# Substitutions in a minibinder against dihydrofolate reductase

The target is dihydrofolate reductase from Opitutaceae.

Target sequence: MPHPIELIVACAENRIIGRAGRLPFDIPEDKQWFHDQTANHTVVLGRICYETWPHVRADGRQPVVITSDRSLARPGVLVAANVPEALALAQKLPGRLLVCGGQRIYEETLPLADRLILTQVHAPVEGDTWFPEWRHLSWRETWKREGADRNFRYTFSVLERVR

Starting binder sequence: MEEDERLLRRYRRLYLEALEEGVRRGEPYRKVRDFFREHAENFTYRQFLKLFEFAERKYREVMRRYGLEDEEEVEEALRDLSQRFLGQPQ

Co-folded model of the target and the binder:
Amino acid sequence: MPHPIELIVACAENRIIGRAGRLPFDIPEDKQWFHDQTANHTVVLGRICYETWPHVRADGRQPVVITSDRSLARPGVLVAANVPEALALAQKLPGRLLVCGGQRIYEETLPLADRLILTQVHAPVEGDTWFPEWRHLSWRETWKREGADRNFRYTFSVLERVR
Amino acid sequence: MEEDERLLRRYRRLYLEALEEGVRRGEPYRKVRDFFREHAENFTYRQFLKLFEFAERKYREVMRRYGLEDEEEVEEALRDLSQRFLGQPQ
């Protein structure tokens, strides 16, 4: 049975996911959520996301990194040249298949997504990278939880693709 | 877990050694940053949070003890470390 293709992302009201190579918001509950959701699973991500995630190789995660740089391959890190290759590798691995960004990887995988694990941050923010428009696709929300801290209100959602 | 506590105890000690050396060399922030860059990968996220909370407390304590940075400089340094080492990918 193929693994569902799942995208996990935190995005602002205006769909911003990054600014100058970092998240444009600091939400401790979202950091914990992201790490809990990805622990013990396969994470498919671009090179920049791999290089900027200190715990990518911790907690039993298996990275599949999309890059032309084959020298990144080593025990515990798989490399693929493109999205189709990365997904094919990830389908052979145990655990869930979670796509962790960045923008280009999300753009290429969203049409294929079976599940969206979404943190919506309820504010517009400034930034230079986006999550693709996703609302035109058919989704069923199967779970959600509201959250807030001193700076932001946000909602965690699990959306299942309706086909 | 007993192994989790041993790991944290060991790295808490190593952190303090790096911080004190940084103070002696006049570069406490750089030594602390280098410590985390070298060691963050060795921890689960939950273990790292525990170490980082300890590290923040000790950084404040040591900087105040030696009068090396004012409170605003200390908090800016700690915020920068948090952004560097408690982050997730975009």

Every structure and outcome described here is computed, and none rests on a binding measurement.

## Mutant 1: F85->Y and Q90->K

With F85->Y and Q90->K, the binder ranks lower than the starting design, which remains the current lead. In that design, binder F85 in helix 4 grazes target P54 and H55, while the terminal Q90 lies against target G18 and G21 and hydrogen-bonds to the backbone of R22. The mutant cannot be placed reliably on the target, so its contacts cannot show whether the added hydroxyl or the added charge is responsible.

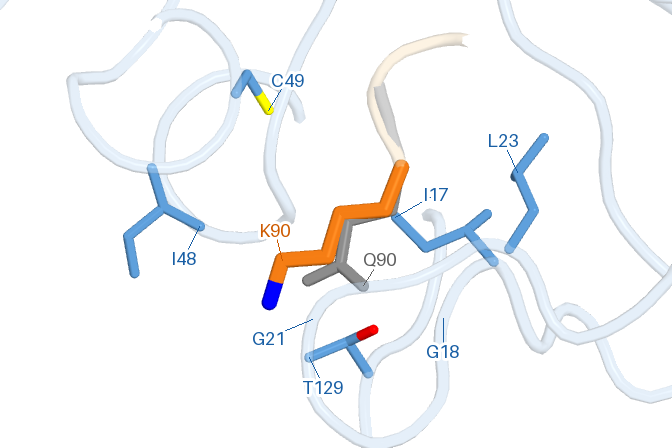
Q90->K near target I17, G18, G21 and L23, with the old side chain in gray, the new one in orange and target residues in blue. These views use one predicted model apiece and draw its polar contacts as dashes; the text goes by what most predictions agree on, which may be fewer bonds.

## Mutant 2: E41->L, T44->V and L86->I

Combining E41->L, T44->V and L86->I gives a far poorer predicted binder, and the substitutions are dropped. In the current lead, E41 in helix 2 forms a salt bridge with target R57, the loop residue T44 rests against target D59, and the backbone of L86 hydrogen-bonds to target K31. Leucine cannot pair with an arginine's charge, valine lacks threonine's hydroxyl, and isoleucine branches closer to the backbone than leucine. Any of these differences could matter, but no dependable model of the complex emerges.

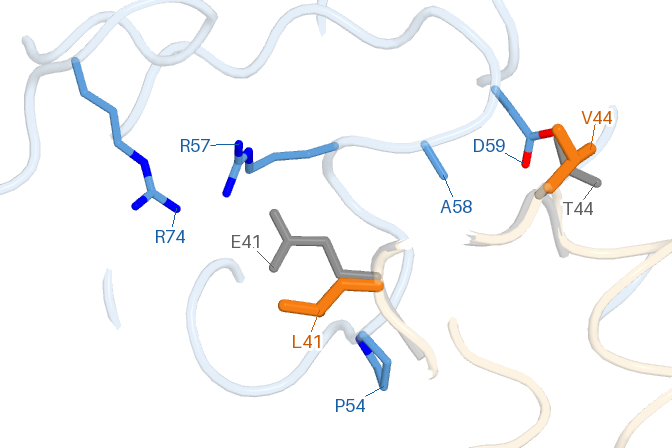
E41->L and T44->V beside target R57, A58 and D59, with the mutant superimposed on the earlier design's pose.

## Mutant 3: T44->F

The single substitution T44->F ranks far lower and is discarded. Binder T44 sits just before helix 3, against target D59. The mutant's binding position is uncertain, but a large aromatic ring plausibly fits badly where a small polar side chain meets a carboxylate. Threonine often caps the start of a helix, so the binder's own shape may also suffer.

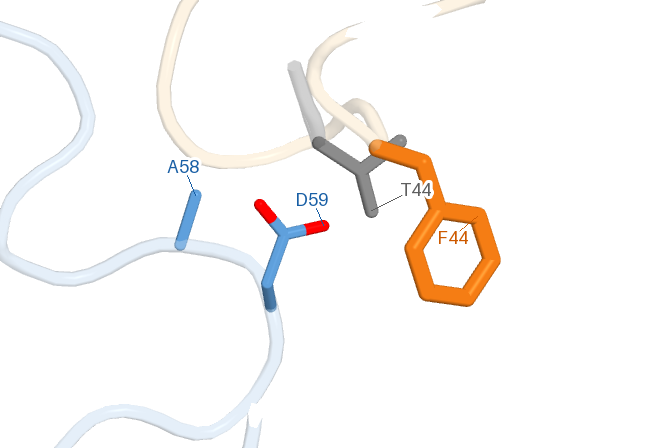
T44->F beside target A58 and D59.

## Mutant 4: Y45->G, L49->G and G87->K

Together, Y45->G, L49->G and G87->K are expected to hurt severely, and the current lead stands. Binder Y45 in helix 3 spreads across target K31, Q32, H35 and H55, and its backbone hydrogen-bonds to D59. Binder L49 brushes target Q32, while G87 in the tail passes close to target K31, H35, W53 and P54.

The new glycines remove side-chain surface and may loosen helix 3, and the lysine adds bulk and positive charge near target K31. With no trustworthy bound structure, these possibilities cannot be separated.

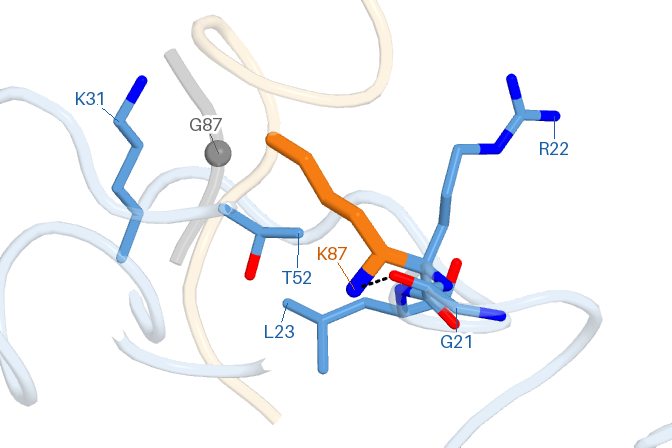
G87->K with target G21, R22, L23, K31 and T52.

## Mutant 5: F43->W, Q83->M and Q88->F

The mutant carrying F43->W, Q83->M and Q88->F ranks far below the current lead and is set aside. Beforehand, the binder's loop residue F43 makes light contact with target H55 and A58, and Q83 in helix 4 hydrogen-bonds to target R22. In the tail, Q88 lies among target L23, K31 and F34, with hydrogen bonds to D30 and the K31 backbone. Methionine and phenylalanine cannot replace the glutamines' polar contacts, and tryptophan needs more room. These are only possible causes, since the mutant's placement is unresolved.

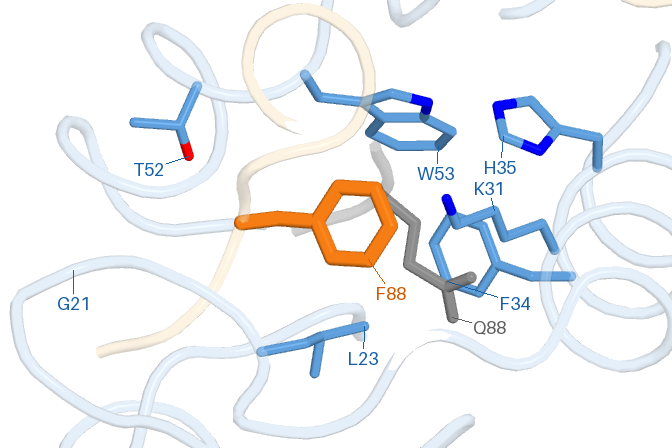
Q88->F among target L23, K31, F34, H35 and W53, with the mutant overlaid on the earlier design's pose.

## Mutant 6: Q88->R

With Q88->R alone, the modelled interface improves, and this mutant becomes the current lead. Binder R88 keeps glutamine's contacts with target L23 and F34, gives up those with K31, and turns the hydrogen bond to D30 into a salt bridge. Arginine probably suits this mixed site because its long stem can lie against nonpolar residues while its charged tip meets the carboxylate.

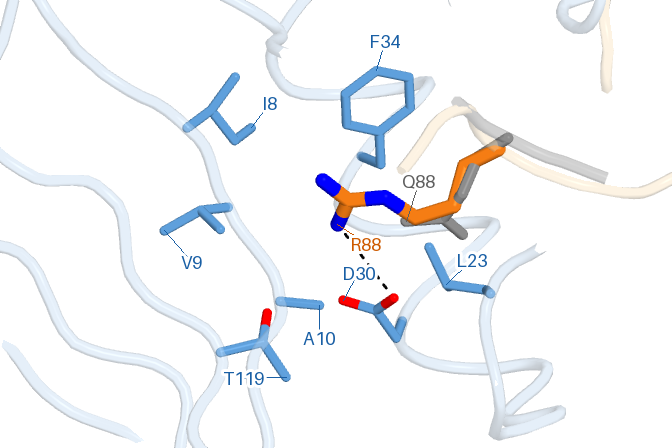
Q88->R with target V9, A10, L23, D30 and F34.

## Mutant 7: R88->Y and Q90->M

Introducing R88->Y and Q90->M produces a better predicted binder, which takes over as the current lead. Binder Y88 trades the salt bridge for a hydrogen bond to target D30 and fits against L23, D30, K31, F34, H35 and W53. Binder M90 touches target I17, whereas Q90 lay against G18 and G21 and hydrogen-bonded to T129 and the R22 backbone.

Elsewhere, binder D80 gains a salt bridge with target R22, and Q83 gains a hydrogen bond to target K31. Binder T44 loses its contact with target D59, and the F85 backbone loses its hydrogen bond to target H55. The broad reach of the tyrosine is an appealing explanation, but this mutant alone cannot apportion the credit.

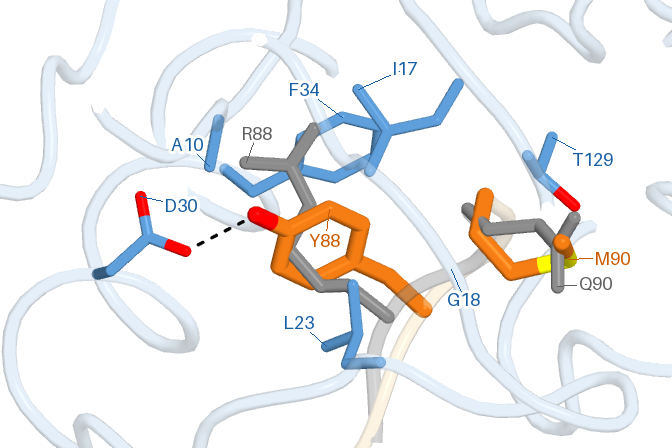
R88->Y and Q90->M with target I17, L23, D30, F34 and T129.

## Mutant 8: Y88->R

On its own, Y88->R makes the modelled interface deteriorate, so tyrosine stays. Binder R88 recovers the salt bridge with target D30 and still touches L23 and F34, but it leaves K31, H35 and W53. The binder's T44 and F85 contacts return, while its Q83 loses the hydrogen bond to target K31.

Because M90 is unchanged, this comparison isolates position 88. A ring that covers more of the pocket while still hydrogen-bonding to target D30 appears to be worth more than the charge pair.

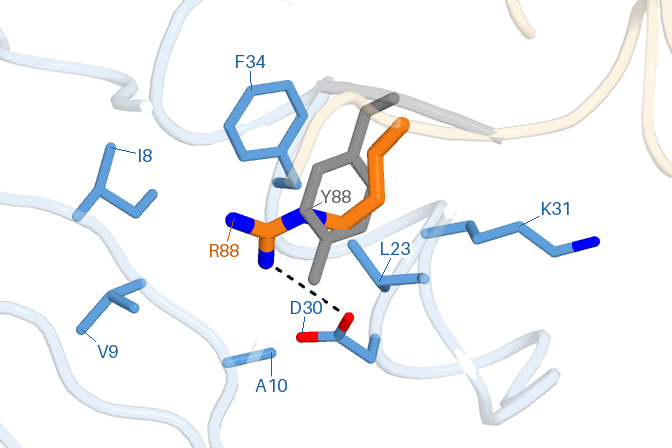
Y88->R with target L23, D30, K31 and F34.

## Mutant 9: R79->I and Q83->N

The helix 4 substitutions R79->I and Q83->N are together expected to hurt, and neither is kept. Binder position 79 has no lasting contact with the target as either residue. N83 retains the hydrogen bond to target K31 but lacks glutamine's contact with D26, and binder S82 gains a hydrogen bond to K31. The shorter reach of asparagine may be the cost, although an indirect effect of I79 is also possible.

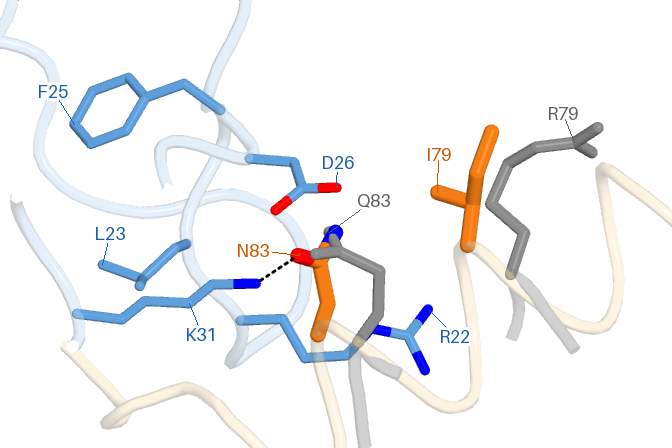
Q83->N and R79->I with target R22, F25, D26 and K31.

## Mutant 10: A40->G and Y88->R

Pairing A40->G with Y88->R gives a mutant that ranks lower, leaving the current lead in place. Binder A40 in helix 2 skims target P54 and H55, whereas glycine skims only H55. R88 again exchanges the ring's broad contacts for a salt bridge with target D30.

Binder R46 gains contact with target Q32, and R84 no longer sits close to the like charge of target R22. However, the links from binder D80 and Q83 to target R22 and K31 disappear. The result agrees with mutant 8 and says little about glycine itself.

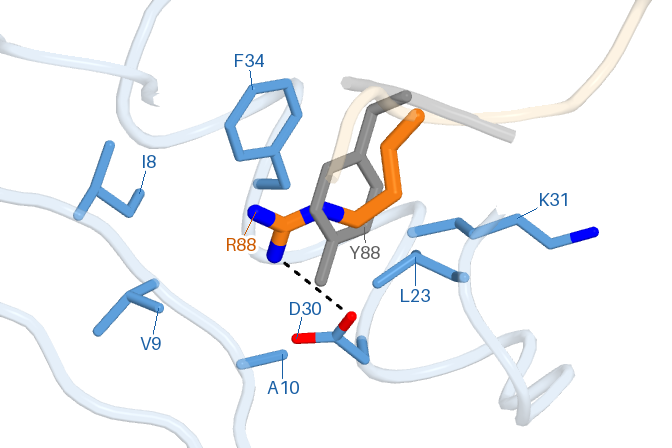
Y88->R with target A10, L23, D30, K31 and F34.

## Mutant 11: F48->K, Y88->R and M90->Q

With F48->K, Y88->R and M90->Q, the modelled interface deteriorates sharply, and the mutant is not retained. Binder F48 in helix 3 rests against target H55, which lysine scarcely reaches. Binder Y45 also loses H55, although E41 gains contact with it, and Q83 loses its bond to target K31. R88 pairs with target D30 and touches V9, A10, L23 and F34. Q90 leaves target I17 for G18, G21 and a hydrogen bond to T129.

This sequence is mutant 6 with only F48->K added. The size of the drop suggests that aromatic contact around target H55 matters, though losing Y88 probably contributes too.

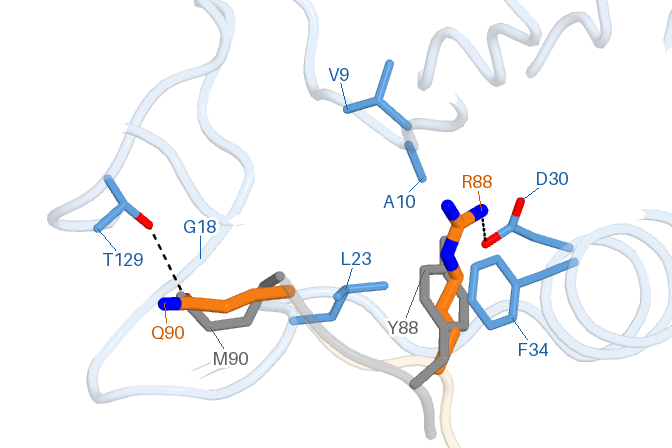
Y88->R and M90->Q with target G18, L23, D30, F34 and T129.

## Mutant 12: A40->G, Y45->F and M90->Q

The combination of A40->G, Y45->F and M90->Q is a poorer predicted binder, so the current lead is unchanged. Binder G40 loses the light contact with target P54. F45 preserves tyrosine's contacts except the one with target K31.

With Y88 present, binder Q90 hydrogen-bonds to the backbones of target A10 and I17 and also lies against L23 and Y106. The F85 backbone regains its bond to target H55. These gains look favorable, which casts suspicion on G40 or F45 without isolating either.

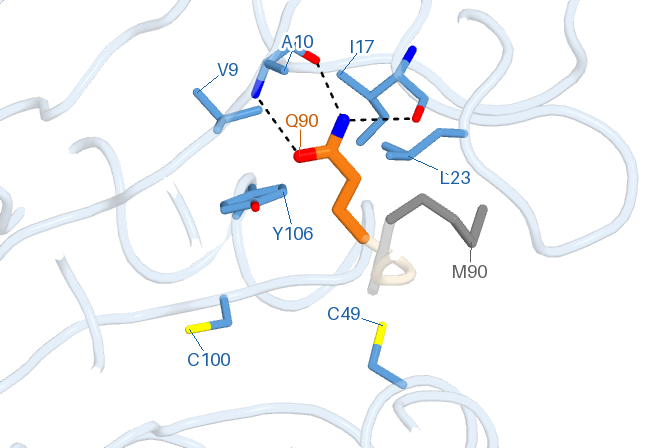
M90->Q with target A10, I17, L23 and Y106.

## Mutant 13: A40->G, Y88->R and M90->Q

A mutant bearing A40->G, Y88->R and M90->Q ranks below the current lead and goes no further. Binder G40 only grazes target H55, and R88 makes its narrower set of contacts with target L23, F34 and D30. Q90 moves from target I17 to G18 and G21, hydrogen-bonding to T129 and the R22 backbone. Binder T44 regains target D59, while D80 and Q83 lose their links to target R22 and K31.

Mutant 11 has the same tail and falls much further, which supports the inference that F48->K is costly.

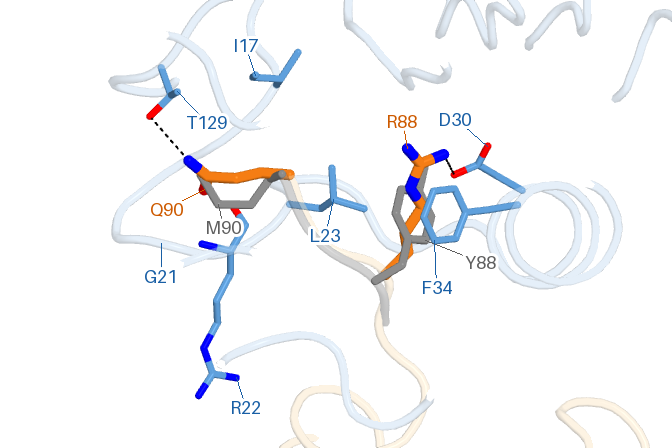
Y88->R and M90->Q with target G21, R22, D30, F34 and T129.

## Mutant 14: F52->Y, R84->I and M90->Q

Taken together, F52->Y, R84->I and M90->Q are expected to help, and this mutant becomes the current lead. Binder position 52 in helix 3 has no persistent target contact before or after. In helix 4, R84 held a positive charge close to target R22, whereas I84 rests against that residue without the repulsion. Where methionine touched only target I17, Q90 hydrogen-bonds to the A10 and I17 backbones and contacts I17, L23 and Y106. The binder's F85 backbone bond to target H55 also returns.

Relief of repulsion and a better anchored tail are both plausible causes, and an indirect role for Y52 cannot be excluded. Similar Q90 contacts arise in mutant 12, so they do not guarantee a gain.

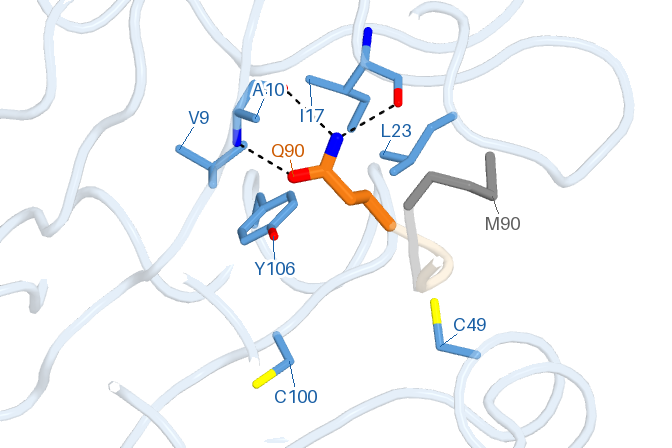
M90->Q with target V9, A10, I17, L23 and Y106.

## Mutant 15: A40->G

By itself, A40->G ranks lower, and alanine is kept. Binder G40 retains a faint contact with target H55 and loses the one with P54. So small a change may not fully explain the result, and glycine's flexibility could also weaken helix 2 beside E41. The same penalty may contribute in mutants 10, 12 and 13.

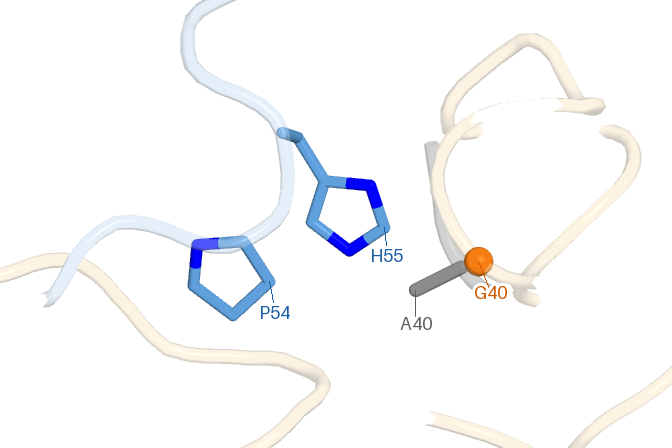
A40->G beside target P54 and H55.

## The resulting design and the target's preferences

Mutant 14 is the best design overall, ranking far above the start with a confidently predicted interface. Its net substitutions are F52->Y, R84->I and Q88->Y.

Final binder sequence: MEEDERLLRRYRRLYLEALEEGVRRGEPYRKVRDFFREHAENFTYRQFLKLYEFAERKYREVMRRYGLEDEEEVEEALRDLSQIFLGYPQ

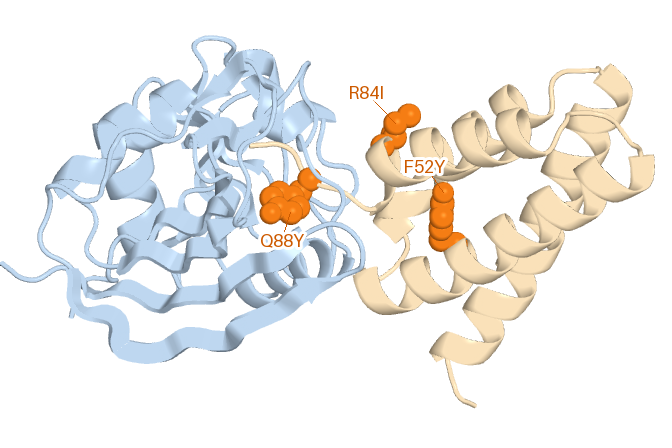
The whole final complex, with the target in pale blue, the binder in pale orange and the side chains that differ from the start as orange spheres.

The predictions favor a binder whose tail combines close fit with hydrogen bonding. The clearest preference is for tyrosine at position 88, with its ring among target L23, K31, F34, H35 and W53 and a hydrogen bond to D30. Arginine there ranks above glutamine but below tyrosine. Binder P89, never varied, lies against target C49, T52 and W53. Alongside Y88, glutamine at position 90 can bond to the backbone of target A10 and I17, while a nonpolar residue at position 84 suits target R22. These last two choices are supported only as part of a combination.

On the neighboring surface, the models favor aromatic residues at binder positions 45 and 48 around target H55, with F85 against target P54. They retain salt bridges from binder E41 to target R57 and from binder R46 to target D36. Single substitutions argue against glycine at position 40 and a bulky ring in place of T44. Less directly, the combined substitutions caution against removing the Y45 ring, placing lysine at position 48, or leaving a positive charge beside target R22.